Nanobody substitutions against a bacterial DUF600 family protein

Target, a bacterial DUF600 family protein: MTVDEIYLNIGRSIVNAIEDESWSEAKLNIEVVGTGVVSYNGEYTTDNNEVKNISVRNISRDIRNWIRELHDITTEGDSNKWNKAIFNLNAQGKFNMEFIWDQELHDEIVRLSKE

Starting nanobody: QVQLVESGGGLVQPGGSLRLSCAASGFSLDSYLVNWVGWFRQAPGQGLEAVAAIEGDDGDLYYADSVKGRFTISRDNSKNTLYLQMNSLRAEDTAVYYCAAALDVPGYGYRRRRYWGQGTLVTVSS

The predicted pose of the binder on its target:
């Protein structure tokens, strides 16, 4: 799957998971722990400026595999590391992905957090 | 409070088997607040590797490619215990194995907390 195909699938899953018909913006917060454990949560803003949680049970289960593939593609060669990402989507279908390196998350899983 | 306690590590010959246990307290492994629960390992001189996990409350399973077909993750909700059955062990499986969980704190915007056990050593050697 290409990066563009992954983004489109993520976007469709977010739209399908939103239970309100009147919303303006949505966000999916993504974390990758170790080499492959994926977690996420989401929120959206209604046209009345109310912020609500996206029910993660409504999101396609394939999203974890899409995120793992995205991580593999975008971190190939070790030059572009990330362990967090924010996928932003508006109601007109425009989206972007912000990749984040969270050093505290990385350090938490280093062996010094174990005795 | 939240606690994870691993057991079942030890010395085993190549080709052997071990079962690791992780007793959880302070939360239920089948709670909808559990974002994931799983096993990680760290070999000497290596980074932390995700070995196997149960992702989401529906029980999606993740396995690292290096352990597929040999390791099985499971949970016993009545004992609130996570297991890792390790079969066909190899020298490369030698590591400290950690049980871990990520829980979403109830409330607006969900705040995620991660909890780690102290680890149990598995040594695979002749």

The target site comprised strands bearing E31, V33 and V37 to N41, a basic patch of R57, R61, R64 and R68, and a helical stretch from L105 to S113. Residues are numbered sequentially along each chain and belong to the nanobody unless marked as the target's. Every structure and binding outcome here came from computation rather than experiment.

Trial 1. W36->T, Y110->T and R112->N were made together. W36 had rested on target V33 and V37, Y110 had touched target N53, and R112 had bonded to target E31, S39 and Y40. The variant was predicted to bind less avidly than the starting design, which was kept. It could not be placed reliably; short polar side chains may have covered the strands poorly.

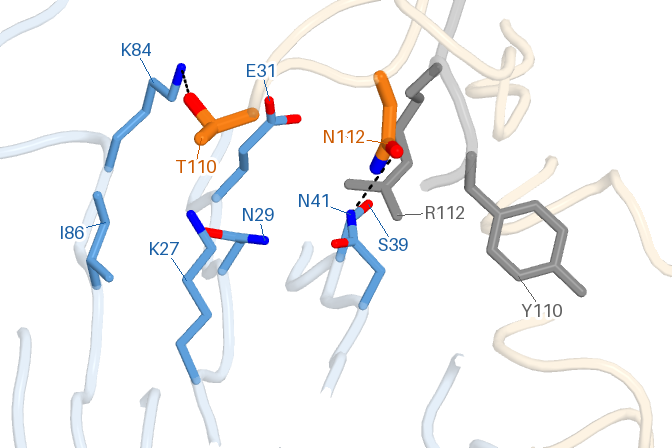
R112->N and Y110->T near target E31, S39 and N41, with old side chains gray, new ones orange and target residues blue. The close-ups each come from a single predicted structure, whose polar contacts are dashed; the text follows the consensus of the predictions, so the two can differ.

Trial 2. D104->L changed a CDR3 residue with no steady target contact. The variant was modelled as a worse binder than the start and was dropped. Its pose was uncertain, so contacts offered no explanation.

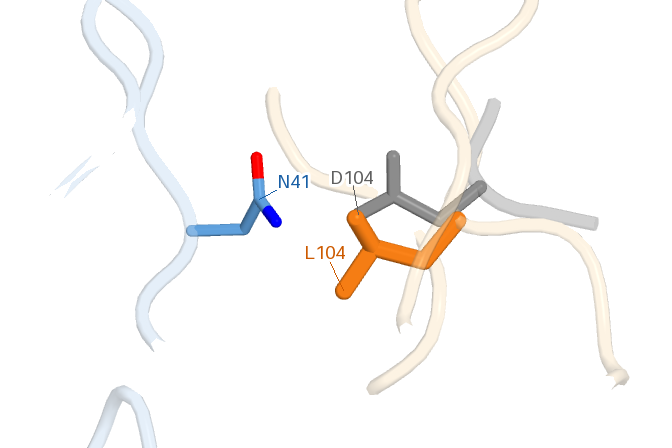
D104->L beside target N41.

Trial 3. W36->F, D57->Y and D60->I altered the ring on target V33 and V37 and the CDR2 acids paired with target R57, R61 and R64. Affinity was estimated to be lower than that of the start, which stayed. No dependable pose emerged. Losing D60's charge or adding bulk at 57 could have been responsible.

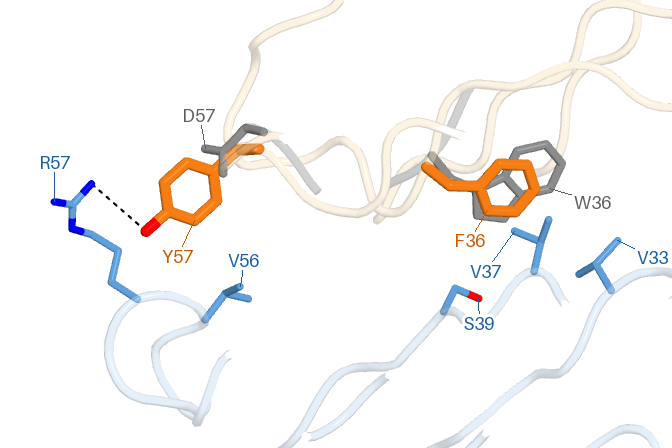
W36->F and D57->Y with target V33, V37 and R57.

Trial 4. D60->N, Y62->P and R114->S came next. D60 had paired with target R61 and R64, Y62 had lain against target G36 and R68, and R114 had paired with target E31 and E108. Checked in silico, the set looked like a downgrade and was discarded. Its placement was unresolved, but neutralizing those side chains plausibly weakened the charge match.

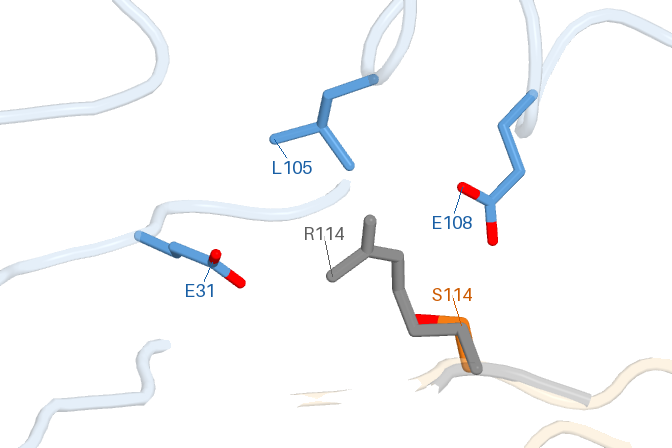
R114->S, overlaid on the earlier design's pose, with target E31, L105 and E108.

Trial 5. Y62->L replaced the ring against target G36 and R68, while Y108->R changed a CDR3 residue without a steady partner. The predicted interaction was undermined, and the start remained the best design so far. New contacts could not be assigned; leucine may have been a poor substitute for a flat ring beside arginine.

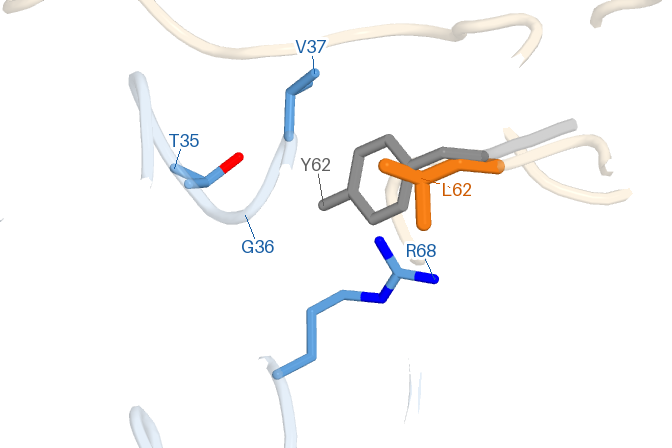
Y62->L with target G36, V37 and R68.

Trial 6. W36->F trimmed the CDR1 ring on target V33 and V37, and D58->E lengthened the CDR2 acid paired with target R61. Predicted binding rose, and both were carried forward. F36 still touched target V37 and E58 kept the salt bridge, although R112 lost its hydrogen bond to target S39. Glutamate's reach may have helped, but this trial did not separate the substitutions.

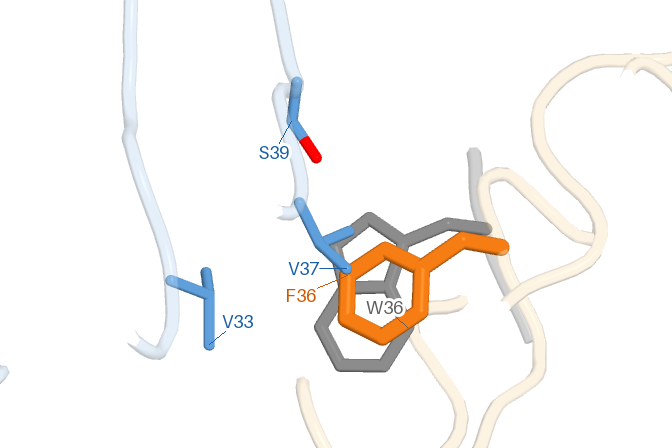
W36->F with target V33, V37 and S39.

Trial 7. L29->I, N35->Q and R112->I were combined. L29 had lacked a steady contact, N35 had hydrogen-bonded to target S39, and R112 had met target S39 and the Y40 backbone. The variant was expected to bind more avidly than the best design so far, and replaced it. I29 made no steady contact, Q35 hydrogen-bonded to target R64 and the Y40 backbone, and I112 lay across target E31 and S39 to N41. A longer amide and compact packing on the strands may both have contributed.

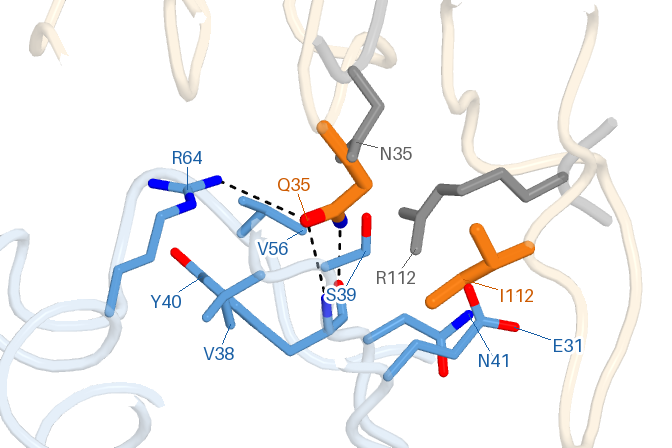
N35->Q and R112->I with target E31, S39, Y40 and R64.

Trial 8. Y32->D, G56->E and G107->Q replaced a ring on target R57 and glycines that grazed target R64 and N53. The variant was modelled as a far worse binder and was rejected. No reliable pose was found. The loops may have needed glycine's small size or flexibility, or Y32's packing.

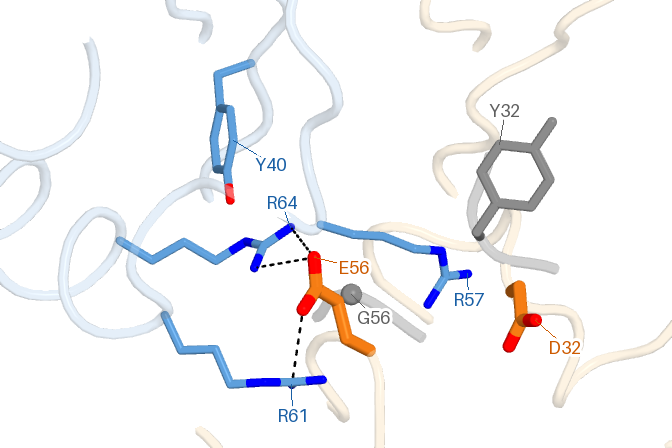
G56->E and Y32->D with target R57, R61 and R64.

Trial 9. R114->Y removed the CDR3 arginine that paired with target E31 and E108 and leaned on target L105. Estimated affinity was lower than for the best design so far, so R114 stayed. Y114 hydrogen-bonded to target E31 and touched target V33 and L105, which apparently did not make up for losing a positive charge between acids.

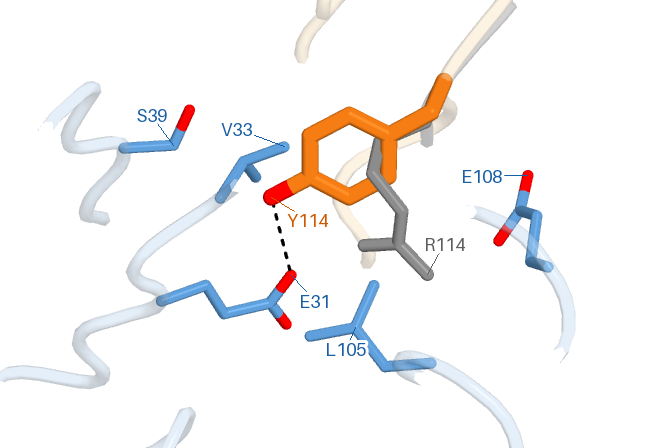
R114->Y with target E31, V33, L105 and E108.

Trial 10. Q35->N and I112->R restored starting residues, alongside Y108->S. Q35 had bonded to target Y40 and R64, I112 had covered the strands, and Y108 by then touched target V51. In silico this looked like a large downgrade, and it was not kept. The pose was unclear, but the reversions probably undid the gains of trial 7.

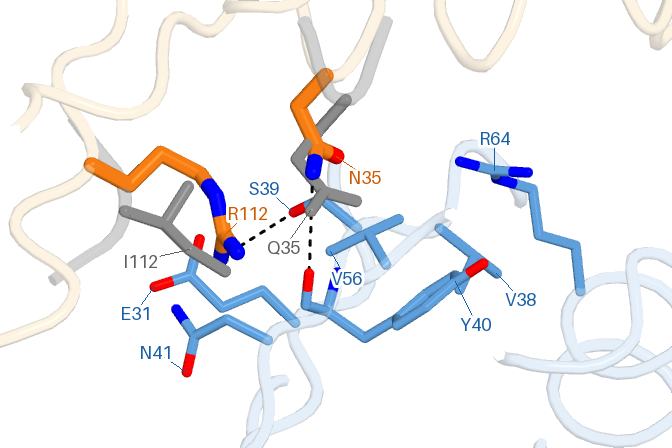
I112->R and Q35->N with target E31, S39, Y40 and R64.

Trial 11. E58->D alone shortened the acid lying against target R61. The modelled interaction was weakened, so E58 was retained. D58 kept the salt bridge without the packing, and Q35 lost its hydrogen bonds to target R64. This suggested that length mattered even with the charge unchanged.

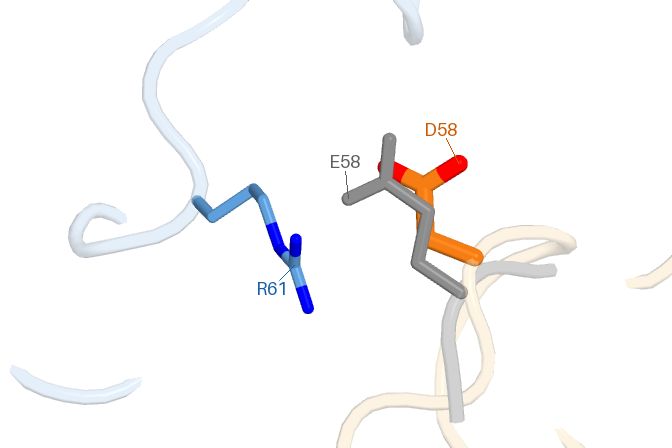
E58->D beside target R61.

Trial 12. E55->I and Y108->W were paired. E55 in CDR2 had hydrogen-bonded to the target V38 backbone, touched target R64 and paired with target R68; Y108 had rested on target V51. Predicted binding dropped sharply, and neither was kept. No trustworthy pose resulted. Isoleucine's inability to make E55's polar bonds was a likely cause, though not an isolated one.

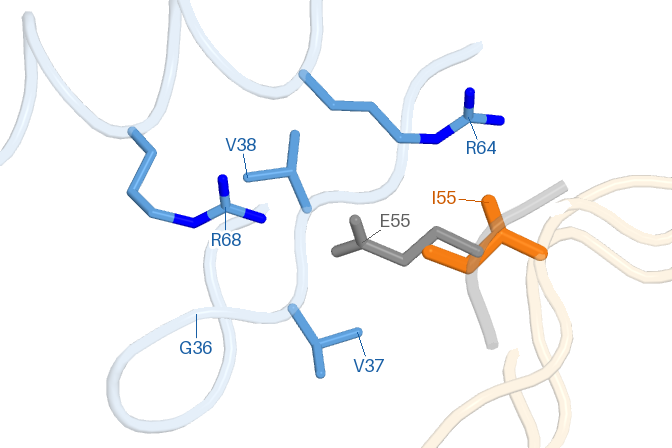
E55->I with target V38, R64 and R68.

Trial 13. D57->S removed a CDR2 salt bridge to target R57. The variant was predicted to bind more avidly and became the best design so far. S57 had no steady partner, while R114 gained packing against target E31. The bridge appeared dispensable, but the contacts did not clearly explain the gain.

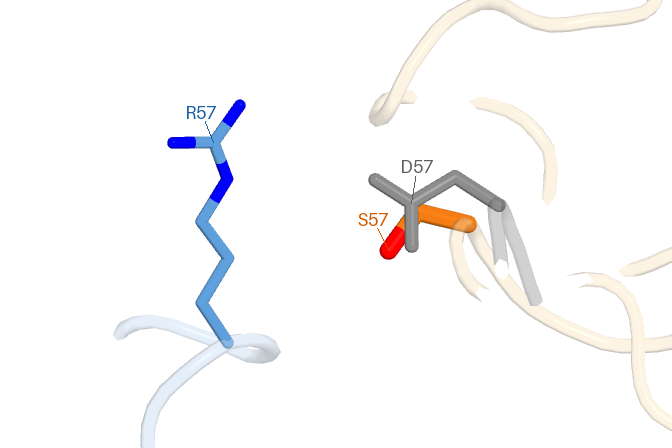
D57->S beside target R57.

Trial 14. G56->F, E58->A and Y108->F changed residues that had, respectively, brushed target R64, paired with target R61 and touched target V51. The variant was computed to be a far worse binder and was set aside. F56 met target R64 and F108 reached target V51 and K52, but A58 scarcely contacted target R61, and E55 lost its bond to the target V38 backbone. The missing salt bridge or crowding at 56 may have outweighed the added packing.

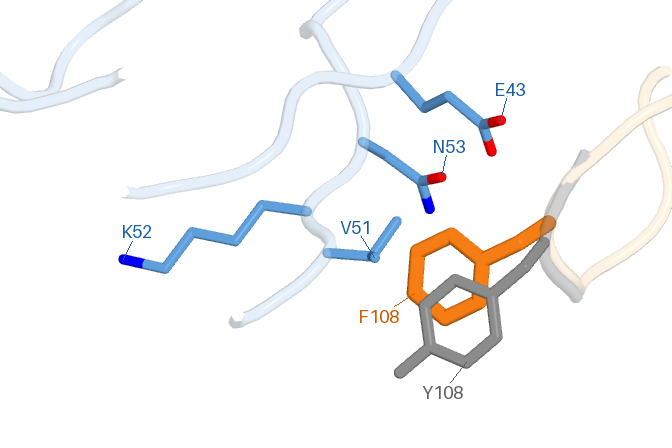
Y108->F with target V51, K52 and N53.

Trial 15. Y62->T and Y110->W replaced tyrosines. Y62 had covered target G36, V37 and R68; Y110 had touched target N29 and hydrogen-bonded to target E31 and K84. Affinity was estimated to be far lower than that of the best design so far, which stood. T62 only grazed target R68, and W110 spread over target N29 to E31, K84 and I86 without those hydrogen bonds. Losing the ring at 62 was a plausible cause, consistent with trials 4 and 5.

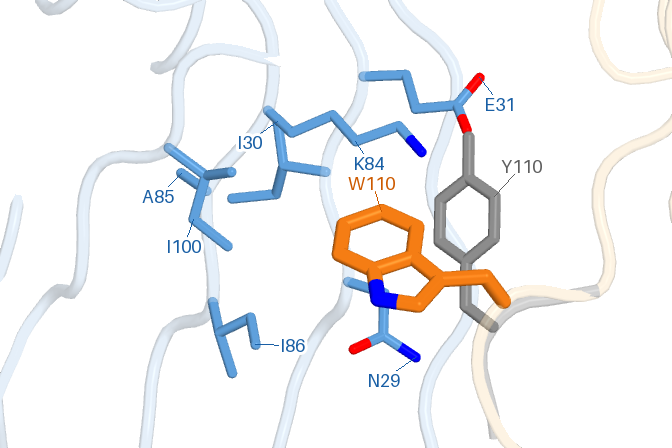
Y110->W with target N29, E31, K84 and I86.

Trial 16. D104->L and V105->I altered CDR3, where D104 had lightly touched target N41 and V56, and V105 had no steady partner. In silico the pair looked like an upgrade, and it was kept. L104 settled against target V56, I105 made no lasting contact, and the Y110 backbone gained a hydrogen bond to target N41. Leucine probably suited the nonpolar valine, but given trial 2, any benefit seemed to depend on I105 or the intervening substitutions.

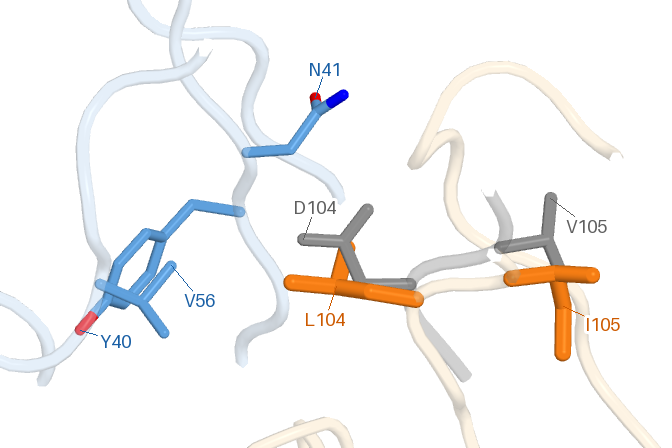
D104->L and V105->I with target Y40, N41 and V56.

The best design overall came from trial 16 and carried L29->I, N35->Q, W36->F, D57->S, D58->E, D104->L, V105->I and R112->I. It was predicted to bind far better than the start, with a confidently modelled interface.

Final nanobody: QVQLVESGGGLVQPGGSLRLSCAASGFSIDSYLVQFVGWFRQAPGQGLEAVAAIEGSEGDLYYADSVKGRFTISRDNSKNTLYLQMNSLRAEDTAVYYCAAALLIPGYGYRIRRYWGQGTLVTVSS

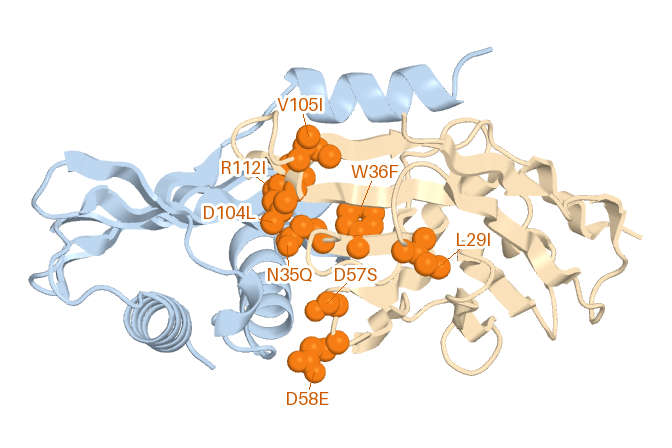
The final complex, with the target pale blue, the nanobody pale orange and side chains that differ from the start as orange spheres.

At this target's basic patch, the predictions favored acids at 55, 58 and 60, with glutamate preferred at 58, and tyrosine at 62; serine sufficed at 57. Along the strands, the favored design had glutamine at 35 for hydrogen bonds, tyrosine at 110 and nonpolar F36, F40 and I112, with L104 on target V56. Arginine was preferred at 114, between target E31 and E108, while the unvaried framework residues Q42, L48, Y98 and W116 met the helix.

The predictions argued against shortening E58 or removing R114's charge. They also disfavored enlarging G56, making 55 or 60 nonpolar and removing the ring at 62, although that evidence came only from combined substitutions.